# Side-chain changes at an antibody interface with Thermus FliJ

## The covered surface

The binder, an antibody Fv, covered a helical surface of the flagellar protein FliJ from Thermus. Glutamates and arginines lined this surface beside a patch of alanine, leucine, phenylalanine and valine. All structures and binding effects described here came from computation, not from laboratory measurement.

Target sequence: MWRTTRDPDALRASFIALREAVRRKALALEARYERKRRPLERARQEFLQLLEHLRQQGAEGRYPASLLKPALMREELRLKHLEAELSRLEDNFRKQVALLWTRARAKAARTMARAGINLDLDELFPEGKE

Starting binder: VH: EVQLQQSGAELVKPGASVKLSCTASGFKFNRLYAHWVKQRPEQGLEWIGRIWVYPRFDKYDPKFQGKATITADTSSNTAYLQLSSLTSEDTAVYYCARGRGLEYWGQGTTLTVSS VL: DIVLTQSQKFMSTSVGDRVSVTCKASQNVGDDLAWYQQKPGQSPKALIYSASIRLSGVPDRFTGSGSGTDFTLTISNVQSEDLAEYFCQQDVGLTYTFGGGTKLEIK

Numbering ran sequentially along each chain and followed no antibody scheme. Binder residues are labelled heavy or light. Each design was built on the best one so far, called the baseline, which was initially the starting binder.

## Heavy-chain loops and the light-chain rim

With heavy R100→F, light S50→D and light S56→A in place, predicted binding fell sharply. In CDR-H3, heavy R100 had formed a salt bridge with target E34 while lying against the like-charged target R37. Light S50 and S56 had only grazed target R42 and E52, respectively. The design could not be placed reliably, so no new contacts explained the loss, and the baseline stood.

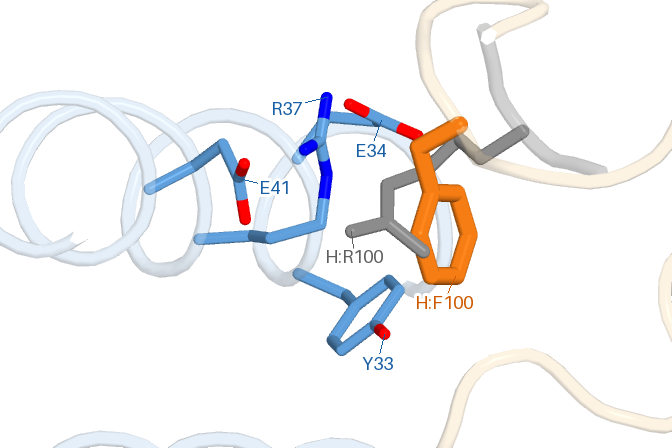
Heavy R100→F, with the old side chain in gray, the new one in orange and target Y33, E34, R37 and E41 in blue. Each close-up shows one of several predicted models, with close polar atoms joined by dashes; the text follows the consensus of the predictions, so the two can differ.

Next to the baseline, the design with heavy P55→L, heavy R56→Y and light S56→G was predicted to bind worse, and it was dropped. In CDR-H2, heavy P55 had rested on target R94 and V97, whereas leucine kept only V97 and added a backbone hydrogen bond to target W101. Heavy Y56 still lay against target E127, and light G56 made no lasting contact. Heavy R31 also lost its salt bridge with target E90, which may have contributed.

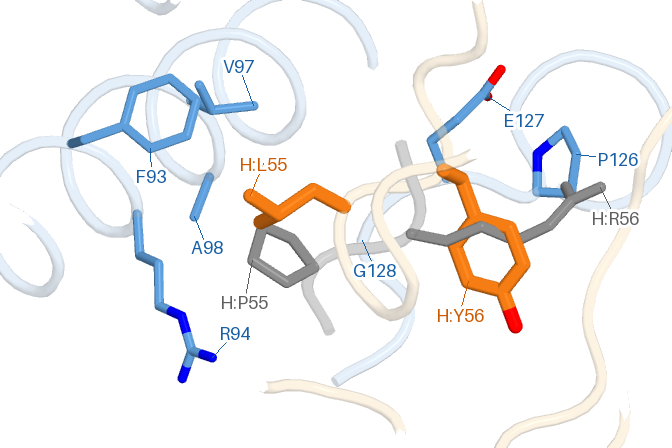
Heavy P55→L and R56→Y beside target R94, V97 and E127.

Introduced into the binder, heavy P55→K, heavy R100→W and light S56→D gave a severely compromised predicted affinity and were discarded. No dependable pose emerged. Lysine would have brought positive charge toward target R94, and tryptophan a large ring between target E34 and R37, both plausible mismatches.

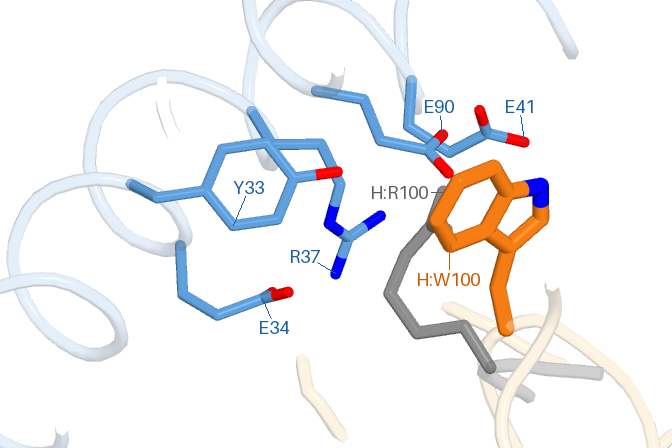
Heavy R100→W, laid onto the baseline pose, near target E34, R37 and E41.

The modelled complex bearing heavy Y33→W, heavy R50→A and light V92→N was likely much looser than the baseline, which was retained. Heavy Y33 had hydrogen-bonded to target E30, heavy R50 had formed a salt bridge with it, and light V92 had skimmed target R38. Although the new geometry was uncertain, depriving that glutamate of its partners was a reasonable explanation.

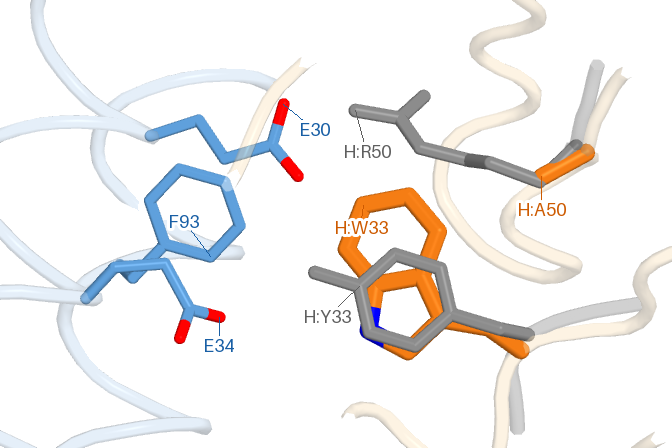
Heavy Y33→W and R50→A with target E30, E34 and F93.

Heavy R31→D, heavy R100→Y and light I53→E, compared with the baseline, were predicted to reduce affinity greatly and were not kept. In CDR-H1, heavy R31 had paired with target E90 and D91, which an aspartate would be expected to repel. Light I53 had leaned on target Q45. With three changes and no trustworthy pose, the cause remained open.

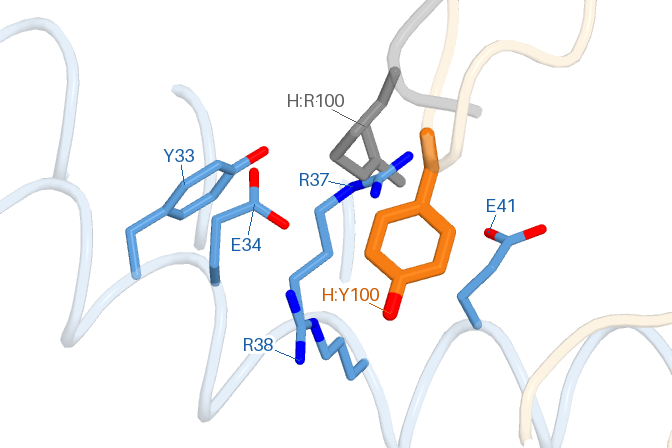
Heavy R100→Y among target Y33, E34, R37, R38 and E41.

## Light-chain loops and the hydrophobic patch

With light D31→W, D32→Q and L94→W in place, predicted binding stayed about level, and the baseline was unchanged. The two CDR-L1 aspartates had formed salt bridges with target R42 and R38, and their replacements packed against those arginines instead. Light 94 left target E30 and E34 and only brushed target L27. The pose shifted, removing the heavy R100 salt bridge with target E34 and the heavy D58 backbone hydrogen bond to target R23. Packing by light W31 may have offset these losses.

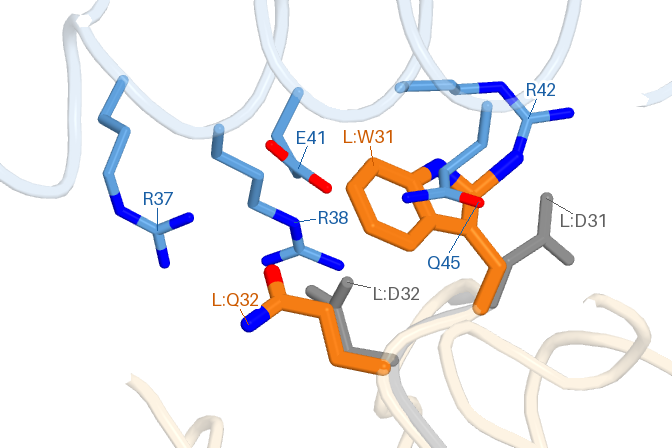
Light D31→W and D32→Q near target R38 and R42, with the old binder laid onto the new pose.

Next to the baseline, the design carrying heavy Y54→D, heavy F57→Y and light V92→E was computed to bind worse and was set aside. Heavy F57 had covered target A26, L27 and E30, while the other two positions had made only marginal contact. A hydroxyl may have suited that partly nonpolar site poorly, but the pose was too uncertain to separate this from the added negative charges.

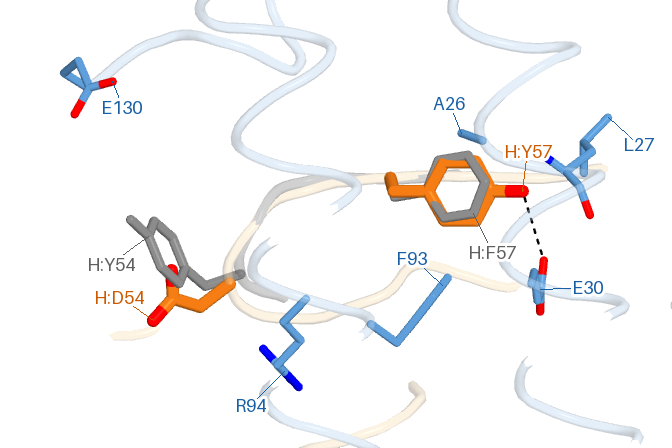
Heavy F57→Y and Y54→D with target A26, L27, E30, R94 and E130.

Introduced together, light I53→L, R54→K and V92→T left predicted affinity roughly conserved and were not adopted. Light 53 moved its packing from target Q45 to R42, and the other two positions stayed peripheral. Heavy Y54 gained a hydrogen bond to target E130 and heavy F57 reached target F93, without evident net benefit.

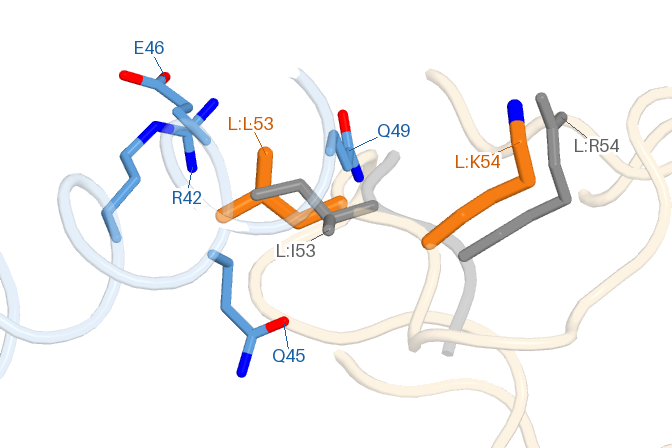
Light I53→L and R54→K beside target R42, Q45, E46 and Q49.

The predicted complex with heavy F57→Y, heavy R100→V and light G93→A was likely far looser than the baseline, which stayed. Light G93 had made no persistent contact, whereas the heavy changes altered residues lying against target L27 and E34. Branched, nonpolar valine may have been ill suited to its charged surroundings, although no reliable structure supported this.

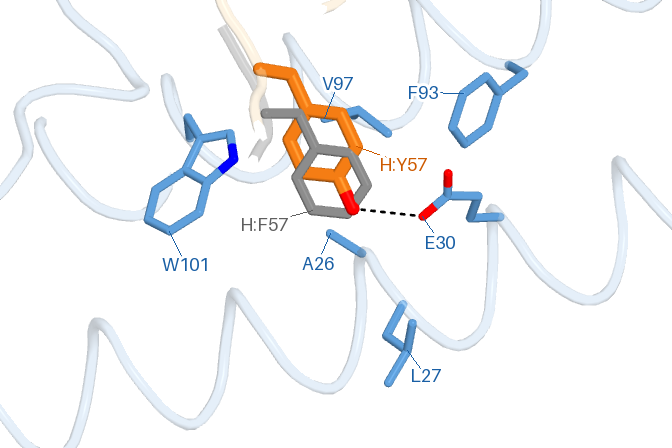
Heavy F57→Y near target A26, L27, E30 and F93.

Heavy P55→Y, F57→N and R100→E, compared with the baseline, were predicted to reduce affinity steeply and were rejected. The binding mode was unresolved. Asparagine would have offered target A26 and L27 less nonpolar surface, and glutamate would have faced the like charge of target E34.

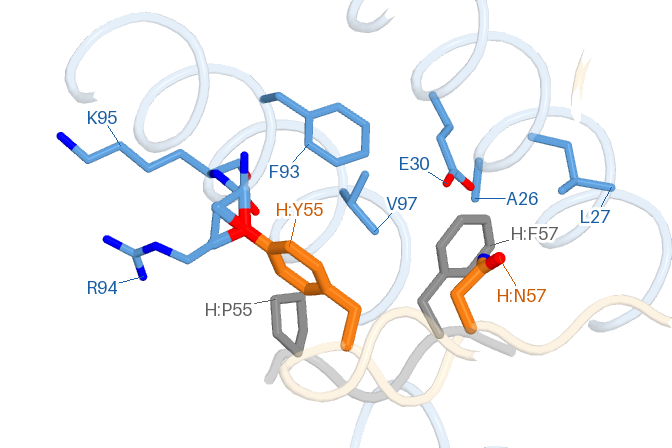
Heavy P55→Y and F57→N with target A26, L27, R94 and V97.

With heavy R56→N, light I53→D and light R54→K in place, computed binding fell far below the baseline, which was kept. Heavy R56 had lain against target E127, and light I53 against target Q45. No credible pose was obtained. Because light K54 had already appeared in a neutral design, the other two changes seemed the likelier causes.

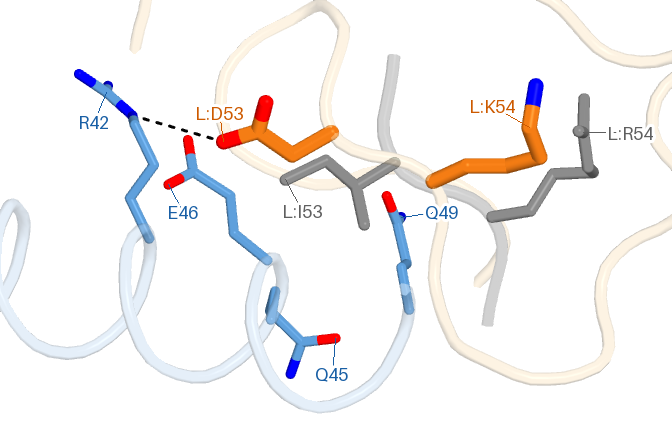
Light I53→D and R54→K near target R42, Q45, E46 and Q49.

Next to the baseline, the design with heavy Y33→S, heavy P55→A and light D91→I was expected to bind much worse and went no further. Its placement was uncertain. Serine was probably too short to reach target E30, alanine offered less surface to target R94 and V97, and isoleucine removed a negative charge near target R38.

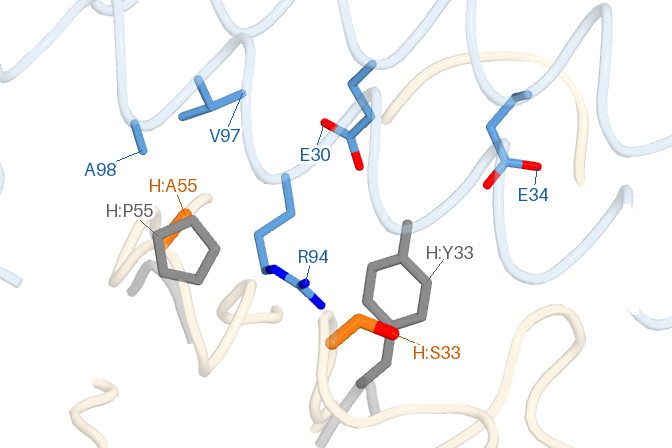
Heavy P55→A and Y33→S with target E30, E34, R94 and V97.

Introduced into the binder, heavy W52→Y, heavy P55→F and light S50→R gave a badly compromised modelled affinity and were abandoned. Heavy W52 had sat against target E90 and F93. The new contacts could not be assigned, but replacing proline may have disturbed CDR-H2, and light R50 may have repelled target R42.

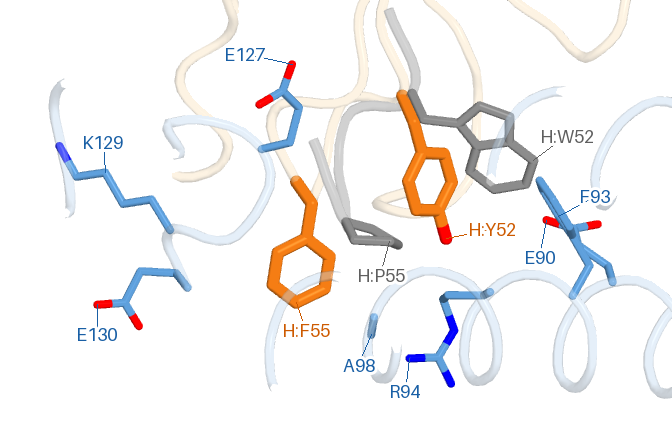
Heavy P55→F and W52→Y, laid onto the baseline pose, near target E90, F93 and R94.

## The target glutamates and their flanks

The modelled complex bearing heavy L32→G, heavy R100→N and light Y49→W was likely tighter than the baseline, and this design replaced it. Heavy L32 had lacked a stable contact, whereas glycine made a backbone hydrogen bond to target E90. Heavy N100 gave up the salt bridge with target E34, showing it to be dispensable here, and only grazed target R37, perhaps easing repulsion. Light W49, in the framework, brushed target Q45, and heavy F57 gained contact with target F93. No single change could be credited.

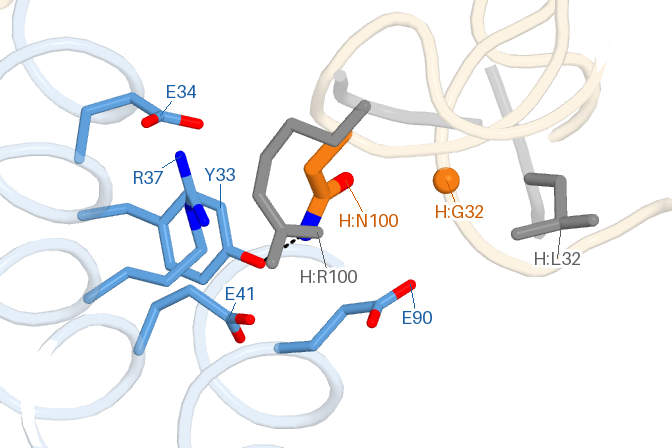
Heavy R100→N and L32→G with target E34, R37 and E90.

Heavy Y33→R, W52→F and Y54→I, compared with this new baseline, were predicted to enhance affinity and were carried forward. Heavy R33 replaced the tyrosine's hydrogen bond to target E30 with salt bridges to target E30 and E34, plausibly outweighing its proximity to target R37. Heavy F52 lay against target E30 and F93, where tryptophan had covered target E90, F93 and R94. Heavy 54 exchanged packing against target E130 for a backbone hydrogen bond to target R94, while light L94 lost touch with target A31.

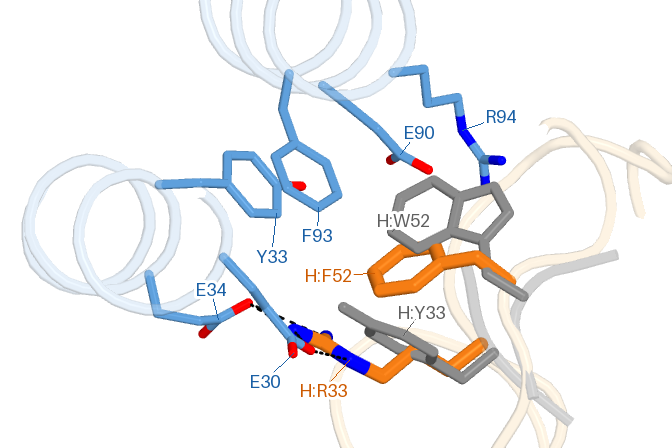
Heavy W52→F and Y33→R among target E30, E34, E90, F93 and R94.

With heavy I54→T, heavy K59→L and light D32→Q in place, predicted binding rose, and the design became the baseline. Heavy T54 retained the backbone hydrogen bond to target R94. Heavy L59 met target L27 as lysine had, probably as a better nonpolar match. Light 32 traded its salt bridge with target R38 for packing. That arginine gained a salt bridge with light D31 and contact with light W49, but lost a backbone hydrogen bond with light D91. Heavy E103 came close to the like-charged target E41.

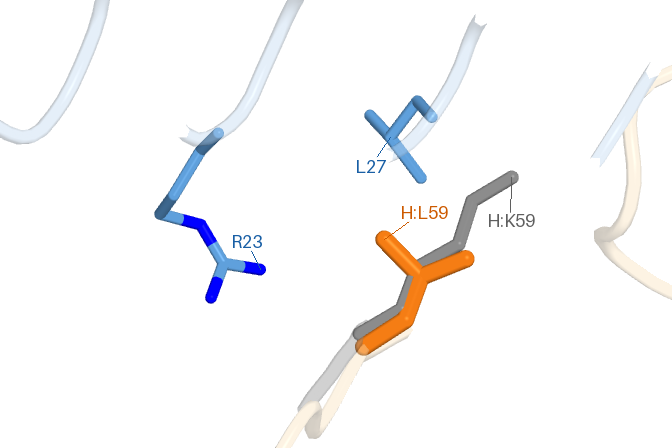
Heavy K59→L beside target R23 and L27.

Next to that baseline, the design with heavy N30→S, heavy F52→T and light I53→D was predicted to bind far worse and was discarded. Heavy N30 had made a backbone hydrogen bond to target R94. No convincing pose remained, but losing the ring against target F93, or the isoleucine against target R42 and Q45, could have contributed.

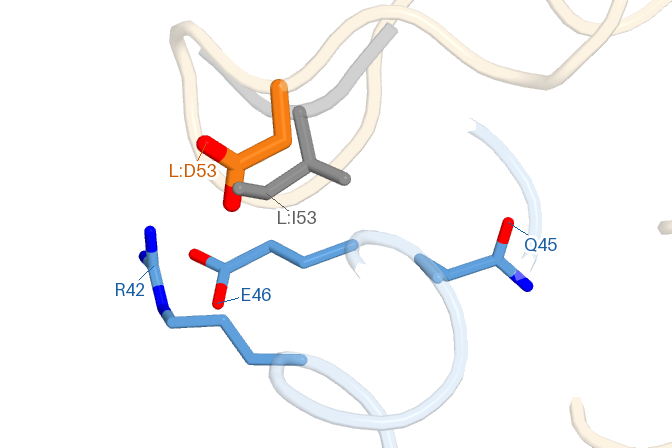
Light I53→D, laid onto the baseline pose, near target R42, Q45 and E46.

## The interface as a whole

The best design was the one completed by heavy I54→T, heavy K59→L and light D32→Q. Relative to the start, it carried heavy L32→G, Y33→R, W52→F, Y54→T, K59→L and R100→N, with light D32→Q and Y49→W. It was predicted to bind far better than the starting binder, through a confidently modelled interface.

Final binder: VH: EVQLQQSGAELVKPGASVKLSCTASGFKFNRGRAHWVKQRPEQGLEWIGRIFVTPRFDLYDPKFQGKATITADTSSNTAYLQLSSLTSEDTAVYYCARGNGLEYWGQGTTLTVSS VL: DIVLTQSQKFMSTSVGDRVSVTCKASQNVGDQLAWYQQKPGQSPKALIWSASIRLSGVPDRFTGSGSGTDFTLTISNVQSEDLAEYFCQQDVGLTYTFGGGTKLEIK

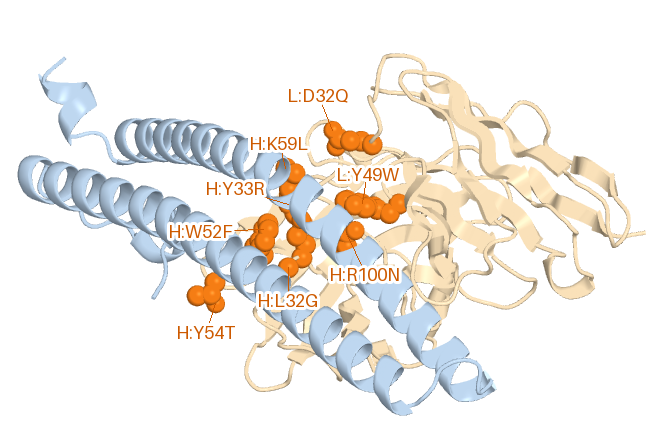
The whole final complex, with the target in pale blue, the binder in pale orange and side chains differing from the start as orange spheres.

The predictions favored charges matched to each region of the target. Arginines at heavy 33 and 50 engaged target E30, with heavy R33 also reaching target E34, and heavy R31 paired with target D91. Aspartate at heavy 58 met target R23, while those at light 31 and 91 faced the basic stretch around target R38 and R42. Heavy N30, G32 and T54 supplied backbone hydrogen bonds to target E90 and R94.

Around these pairs, the predictions favored nonpolar packing: phenylalanine at heavy 52 against target F93, proline at heavy 55 against target V97, and heavy F57, heavy L59 and light L94 around target L27. Light W49 and an aliphatic residue at light 53 lay against target R42. At heavy 100, small, neutral, polar asparagine was accommodated.

The predictions disfavored designs with aromatic residues, valine or glutamate at heavy 100, acids at light 53, replacements of heavy P55 or F57, or lost partners for target E30. Each of these appeared only alongside other changes, so their individual effects remained inferences.